# Designing a minibinder against 3-hydroxyacyl-ACP dehydratase

The chemical problem at this site on the Cytophagales 3-hydroxyacyl-ACP dehydratase was a mixed surface. Greasy side chains lay close to charged groups and backbone hydrogen-bonding sites, so a binder had to cover the former without depriving the latter of partners. Every structure and outcome here was computed, and none was measured.

Target sequence: MLRNDLYTLDTIEDNEGIITAKILLNENHSIFDGHFPEQPVLPGVCTLEILKELIQDSMNRSFVLEEANNIKFLSLVDPRKSPGMTFEFKYEEVEGKLKVSASAKVDDDIVSFKIKGVFA

Starting binder, 90 residues: MTEEEVEEVYEKLKKFLKKLEKLTDFKVTYISEPKEKKDENGNIYYKVEFSLTNSKGLTLYFDFYFSDKYYLIVLKGSDGYVFFFIPKYQ

The predicted pose of the binder on its target:
């Protein structure tokens, strides 16, 4: 559980099936001590875990990423320079699984992450 | 980089991966020793290959490149290749 440890949730809204969640990274989290000593960088796997937790909050169900057809880490996220992130995602439930299309931005501007995948 | 410096970076990578295992659903399923490489200009760098697998069996494959000038992690996989370049300060 990264919620209230690596990040806090500021707002989450559903606007016509597109969920938008704004979070604040904990720039002092110990995961950044080794990733990387000269410059903190949010690990891409942590971004995936944050997305999973946001989906679980939105659906009030537990999920795990089962398939990832298109994962892109498009820019570096430095939590000490820009700790605010905005996640946007939408999903379609098919046979008990969620087909998810999601992205994340730093400072509501720079796209840092995109994924198309299946959560189950 | 000296052998001691390479070992220090490698040990830091392993420590980081152990923290990542505690924080996420992913576990380290493979990690190589550092291998020395040369780029086309003769600059020396090092490569570590590692993989992470979650509870559904999804495996993500990474190449970690490093030198005295930079760190670079590349996610290997399907059409969505992504790599980070993290310059080291001077």
């Amino acid at each position: 559980m990264l919620r209230n440890d690596l990040y806090t949730l500021d707002t989450i809204e559903d606007n016509e099936g597109i969920i938008t969640a704004k979070i604040l990274l904990n720039e002092n989290h110990s995961i950044f001590d080794g990733h990387f000593p000269e410059q903190p960088v949010l690990p891409g796997v942590c971004t995936l875990e944050i997305l999973k937790e946001l989906i679980q909050d939105s659906m009030n169900r537990s999920f795990v990423l089962e398939e990832a057809n298109n994962i892109k880490f498009l820019s570096l996220v430095d939590p000490r320079k820009s700790p605010g992130m905005t996640f946007e995602f939408k999903y379609e439930e098919v046979e008990g699984k969620l087909k998810v299309s999601a992205s994340a931005k730093v400072d509501d501007d720079i796209v840092s992450f995109k994924i198309k995948g299946v959560f189950a | 980089m000296t052998e001691e410096e390479v070992e220090e970076v490698y040990e830091k990578l392993k420590k980081f991966l152990k923290k990542l295992e505690k924080l996420t659903d992913f576990k380290v399923t493979y990690i190589s020793e550092p291998k020395e490489k040369k780029d086309e200009n003769g600059n020396i760098y090092y490569k570590v290959e590692f993989s992470l697998t979650n509870s559904k069996g999804l495996t993500l494959y990474f190449d970690f490149y490093f030198s005295d000038k930079y760190y670079l992690i590349v996610l290997k996989g399907s059409d969505g290749y992504v790599f980070f370049f993290i310059p080291k300060y001077q």

The binder's first helix lay against target Ile31, His35, Pro43 and Val45, while its strands reached target Phe36, Leu65 and Phe73. Each mutant carried changes to the binder and was built on, and compared with, the incumbent, meaning the best design so far.

## Around target Val45, Glu49 and Leu65

The first mutant was p.Leu20Asp/p.Phe26Leu, and the predicted verdict was strongly destabilizing for binding. Binder Leu20 and Phe26 had both rested on target Val45, whereas the mutant could not be placed reliably on the target. A carboxylate in a nonpolar contact was a plausible cause, although the lost aromatic ring may also have mattered.

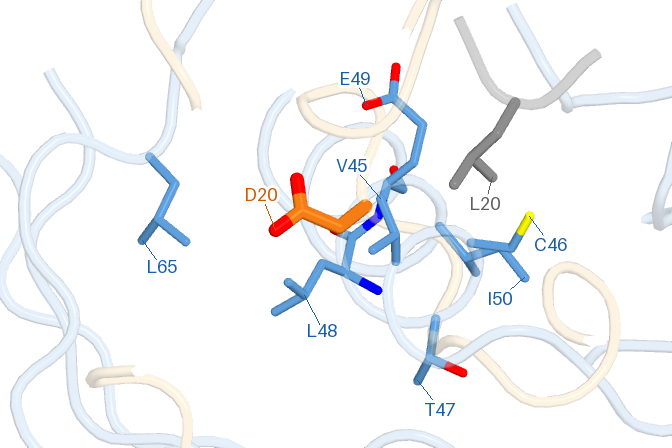
The p.Leu20Asp change is laid onto the earlier design's pose near target Val45, Leu48 and Glu49, with the old side chain gray, the new one orange and target residues blue. Each close-up shows one of several predicted models, with close polar atoms joined by dashes; only those that persist from model to model count as bonds in the text.

Taken on its own, p.Asn54Trp appeared to disfavor binding in the model. Binder Asn54, on strand 3, had hydrogen-bonded to the backbone of target Leu65. Tryptophan gave up that bond, lying instead against target Leu48, Glu49, Lys52 and Leu65 and bonding to Glu49. Binder Lys56 also slipped off target Glu66 and Ala120. The wider contact apparently did not repay these losses.

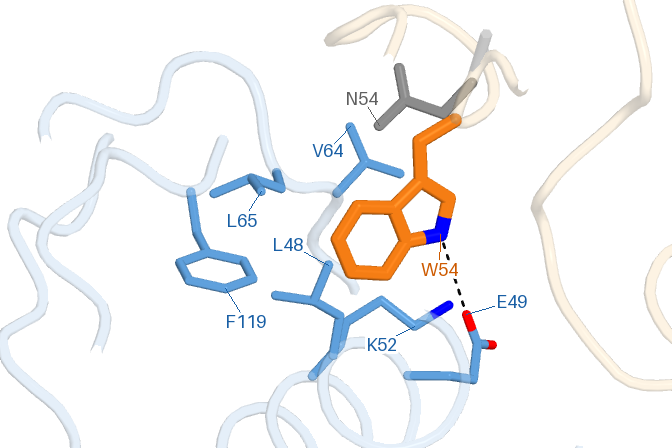
The p.Asn54Trp change is shown with target Leu48, Glu49, Lys52 and Leu65.

For binding to the target, p.Asp25Ser/p.Phe85Tyr was predicted to be beneficial, and this mutant became the incumbent. Binder Asp25, in a loop, had only grazed target Glu49, Lys52 and Val64. Serine hydrogen-bonded to Glu49 through both backbone and side chain, and binder Leu52 and Phe62 settled onto target Val45. Binder position 85 merely brushed target Leu76 with either ring. Removing a negative charge beside a glutamate made chemical sense, but the credit belonged to the pair.

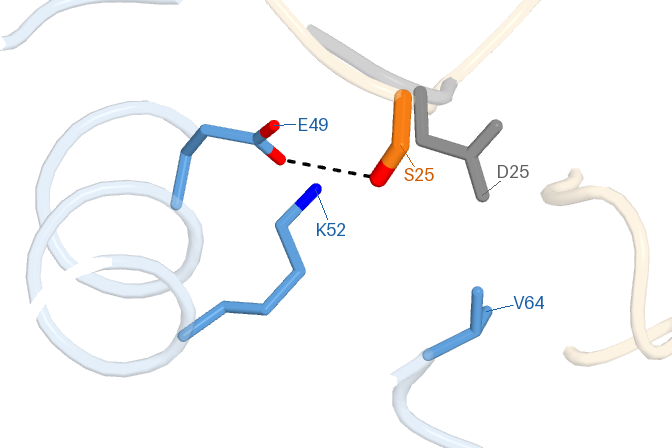
The p.Asp25Ser change is shown with target Glu49, Lys52 and Val64.

Relative to the incumbent, p.Thr24Trp/p.Ser55Trp greatly weakened the predicted association. Binder Trp24 kept threonine's contacts with target Val45 and Glu49, and Trp55 leaned on target Val64, which serine had scarcely reached. However, binder Ser25 lost its backbone bond to Glu49, and binder Phe26 and Leu52 left Val45. One or both bulky loop residues may have pushed their neighbors out of place.

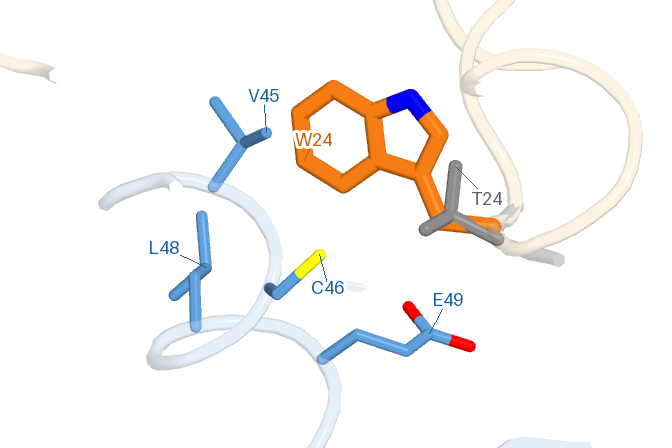
The p.Thr24Trp change is shown with target Val45, Cys46, Leu48 and Glu49.

With p.Asn54Thr/p.Tyr89Phe engineered in, the binder was expected to be an essentially unchanged partner, so the incumbent stayed. Like asparagine, binder Thr54 touched target Val64 and bonded to the backbone of target Leu65, suggesting that another small polar residue could do this job. In a binder loop, Phe89 kept little of tyrosine's contact with target Glu38, at no evident net cost.

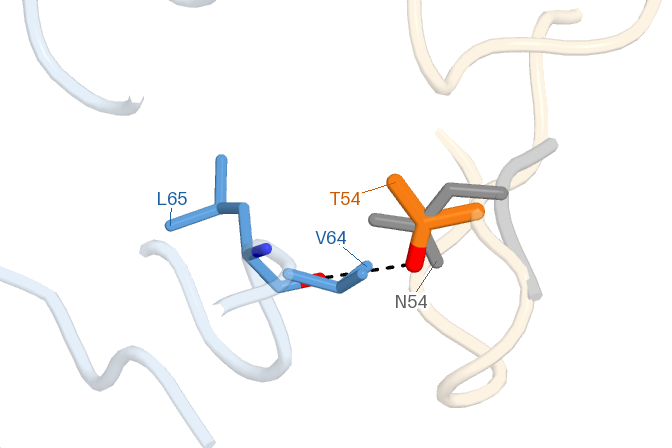
The p.Asn54Thr change is shown with target Val64 and Leu65.

The next mutant was p.Thr24Met/p.Phe84Ser, and the computed verdict was destabilizing for binding. Binder Met24 added target Cys46 to threonine's contacts, while binder Phe26 shifted from target Val45 to Leu48. On strand 6, binder Phe84 had covered target Phe73 and Leu76, but serine made no lasting contact. Losing that nonpolar cover was a likely cost, though it could not be separated from the methionine's effect.

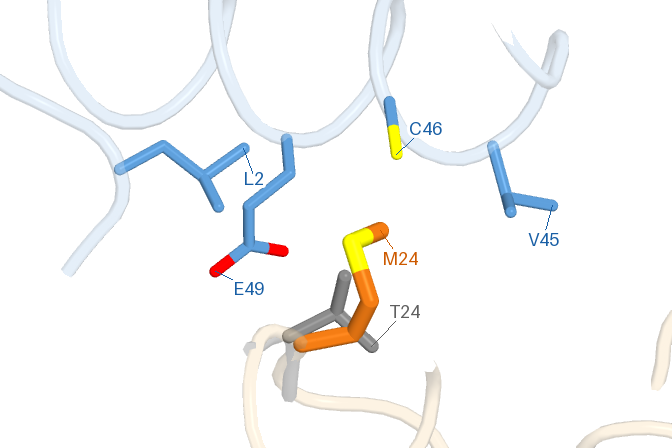
The p.Thr24Met change is shown with target Leu2, Val45, Cys46 and Glu49.

Taken as a pair, p.Leu20Trp/p.Asn54Phe appeared to disfavor binding strongly in the model. Binder Trp20 spread beyond target Val45 to His35 and Pro43, while binder Phe16 moved off target Ile31 and Pro43 toward Gly34 and Phe36. Binder Phe54 touched target Lys52, Val64 and Leu65, but its ring could not supply the hydrogen bond to Leu65. Crowding along the helix and the missing bond may both have contributed.

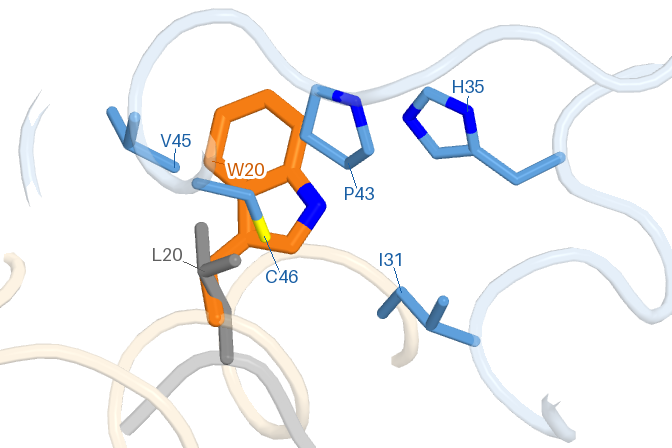
The p.Leu20Trp change is shown with target Ile31, His35, Pro43 and Val45.

## The rim of the interface

For binding to the target, p.Lys12Arg was computed to be beneficial, and it was carried forward in the new incumbent. Binder Lys12, on the first helix, had made no stable contact, whereas arginine lay against target Gly34 and Pro37. Binder Leu23 also gained a backbone-to-backbone hydrogen bond with target Met1. Since the charge was conserved, the gain probably came from arginine's longer reach and flat guanidinium group.

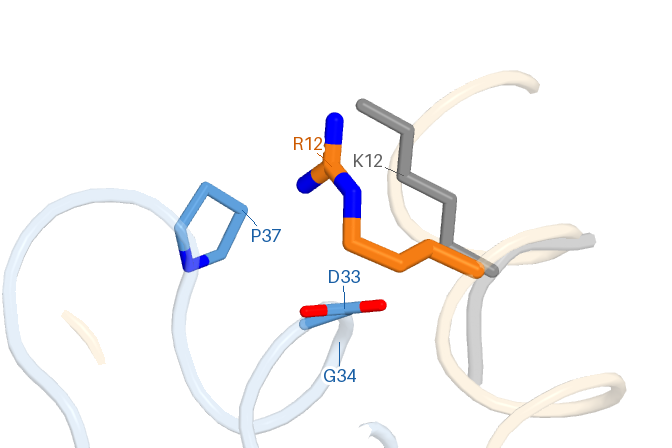
The p.Lys12Arg change is shown with target Asp33, Gly34 and Pro37.

Relative to that incumbent, p.Phe83Tyr did not appreciably alter the predicted association and was set aside. Neither ring at this position on binder strand 6 engaged the target steadily, so the added hydroxyl presumably had nothing there to act on.

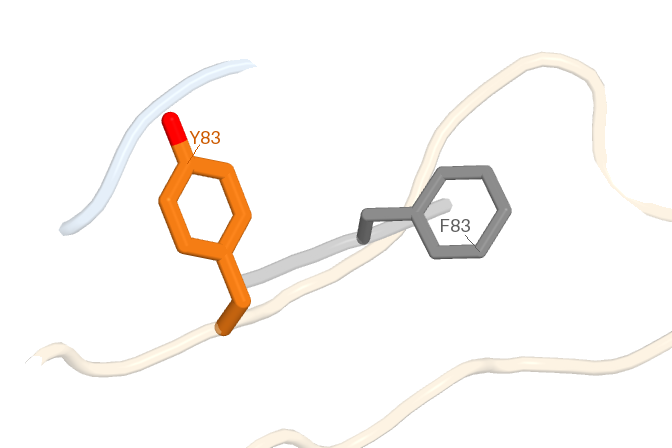
The p.Phe83Tyr change is shown with the old binder laid onto the new pose, and no target residue is near enough to be drawn.

With the reversion p.Ser25Asp, the target was expected to find the binder about as tight a partner as before, and serine was retained. Binder Asp25 kept the backbone bond to target Glu49 but lacked serine's side-chain bond. Binder Leu52 and Phe62 left target Val45, and the bond to target Met1 disappeared. These losses did not explain the neutral outcome, which cautioned against crediting the earlier gain to serine alone.

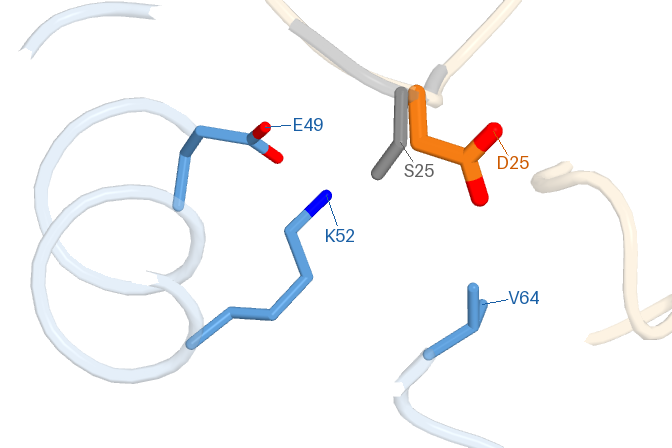
The p.Ser25Asp change is shown with target Glu49, Lys52 and Val64.

For the mutant p.Asp79Gly/p.Gly80Phe, the predicted verdict was neutral for binding, and neither change was kept. Binder Asp79 had only skimmed target Asn70, and glycine gave up even that. Binder Phe80, on strand 6, reached target Lys72 where glycine had made no steady contact. A ring against a flexible lysine may have offered little.

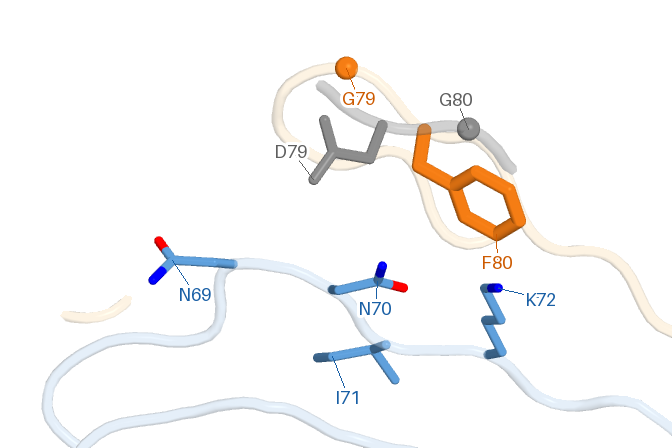
The p.Asp79Gly/p.Gly80Phe changes are shown with target Asn69, Asn70, Ile71 and Lys72.

Taken together, p.Lys19Glu/p.Gly80Phe appeared binding-neutral in the model, leaving the incumbent in place. Binder Lys19, on the helix, had bonded to the backbone of target Ser30 and rested on Ile31. Glutamate kept that packing and bonded to Ser30 and the Ile31 backbone, so either charge seemed able to find partners. Binder Phe80 now touched target Leu74, suggesting that it had no settled seat.

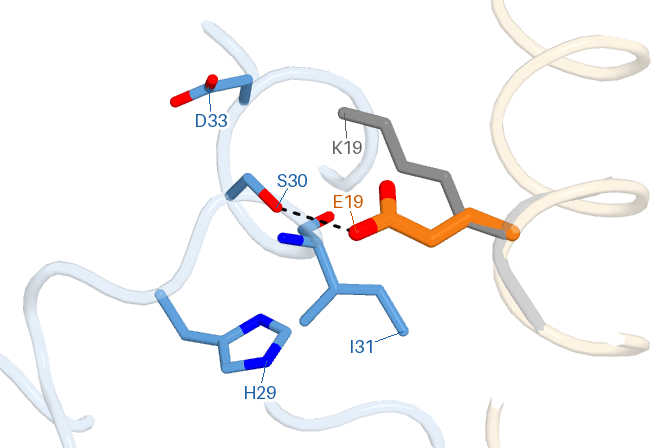
The p.Lys19Glu change is shown with target His29, Ser30, Ile31 and Asp33.

## The strands and the nonpolar patches

For binding to the target, p.Asn54Trp/p.Tyr71Met was predicted to be highly detrimental. Binder Trp54 again traded the bond to target Leu65 for contacts around target Glu49 and Lys52. Binder Tyr71, on strand 5, had touched target Phe36 and Glu38 and hydrogen-bonded to the latter, while methionine kept only Phe36. The decline exceeded that of p.Asn54Trp alone, hinting that the tyrosine mattered, although the incumbent had since changed.

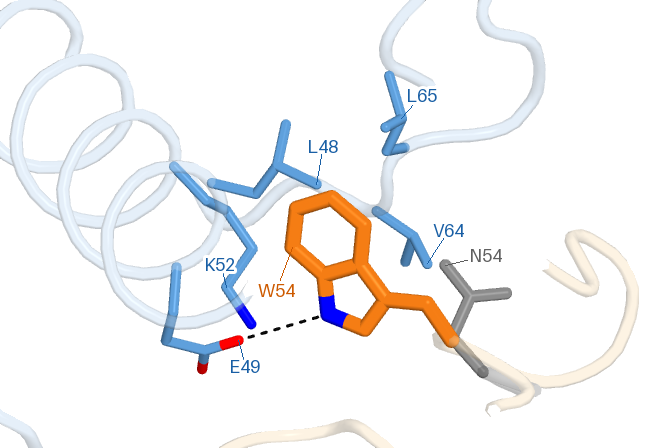
The p.Asn54Trp change is shown with target Leu48, Glu49, Lys52 and Leu65.

Relative to the incumbent, p.Phe26Tyr left the computed association much the same and was not adopted. Either ring in this binder loop sat on target Val45, so the hydroxyl seemed to be tolerated without adding anything.

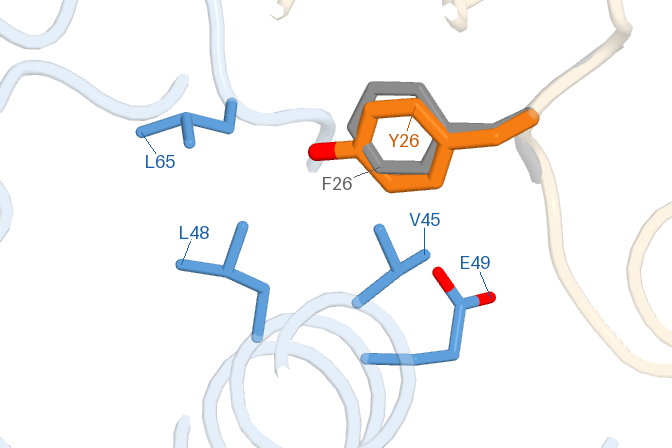
The p.Phe26Tyr change is shown with target Val45, Leu48, Glu49 and Leu65.

With p.Phe84Tyr engineered in, the binder was predicted to be neither a tighter nor a looser partner, and phenylalanine stayed. Binder Tyr84 remained on target Phe73 and exchanged the contact with Leu76 for packing and a hydrogen bond at the backbone of Gly44. The trade was apparently even, perhaps because a hydroxyl must shed water to make such a bond.

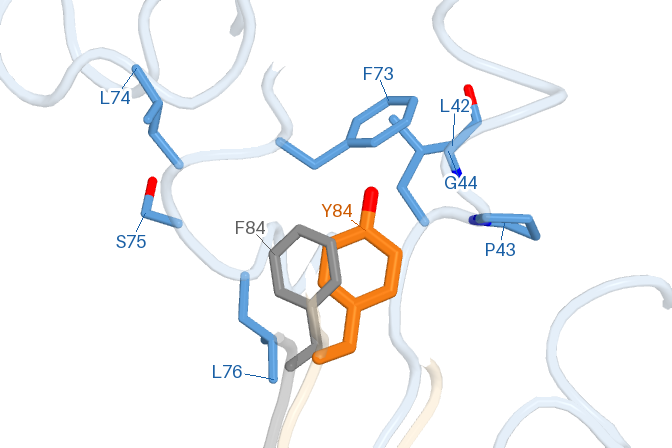
The p.Phe84Tyr change is shown with target Gly44, Phe73 and Leu76.

The mutant p.Leu58Val/p.Phe64Ser, with both changes on strand 4, received a computed verdict of destabilizing for binding and was dropped. Binder Val58 kept leucine's contact with target Leu65 and added Glu66. Binder Phe64 had lain against target Phe36, but serine did not reach it, and binder Tyr71 lost its bond to target Glu38. The missing aromatic contact was the likelier cause, though neither change was tried alone.

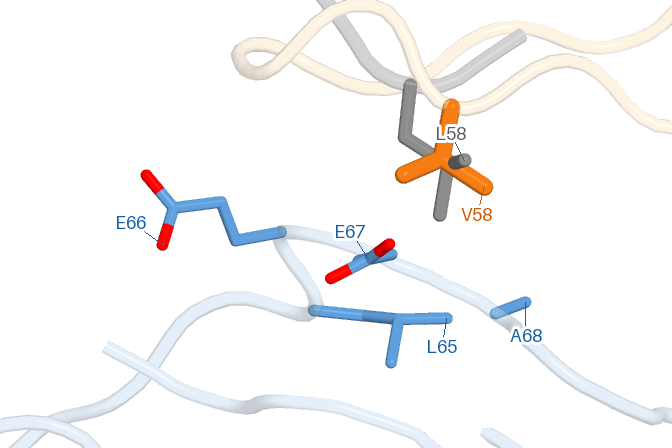
The p.Leu58Val change is shown with target Leu65, Glu66 and Ala68.

## What the site asked of a binder

The best design carried p.Lys12Arg/p.Asp25Ser/p.Phe85Tyr. It was predicted to bind better than the start, and its interface was modelled with confidence.

Final binder: MTEEEVEEVYERLKKFLKKLEKLTSFKVTYISEPKEKKDENGNIYYKVEFSLTNSKGLTLYFDFYFSDKYYLIVLKGSDGYVFFYIPKYQ

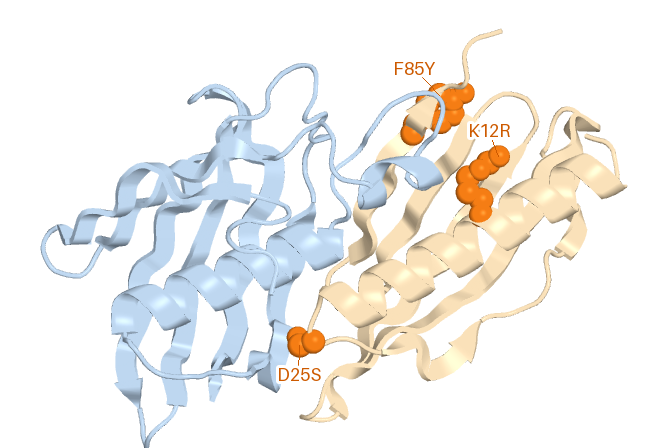
The whole final complex is shown with the target pale blue, the binder pale orange and the side chains that differ from the start as orange spheres.

The predictions favored nonpolar cover over target Val45, supplied by binder Leu20, Phe26, Leu52 and Phe62, and aromatic rings at binder positions 64 and 84 against target Phe36 and Phe73. Tyrosine served about as well as phenylalanine at 26 and 84. Binder Phe16 and Leu23 covered target Ile31 in the best design but were never varied.

Around these patches, the predictions favored arginine at binder position 12, the only improvement traced to a single change, and a small hydrogen-bonding residue, asparagine or threonine, at 54. Tyrosine at 71 seemed worth keeping for its bond to target Glu38, while the case for serine at 25 remained uncertain.

They disfavored large rings at binder position 54 and, on the weaker evidence of paired changes, aspartate or tryptophan at 20, bulkier residues at 24, tryptophan at 55, and serine at 64 or 84. Added bulk was best avoided wherever it displaced an existing hydrogen bond or a well-seated neighbor.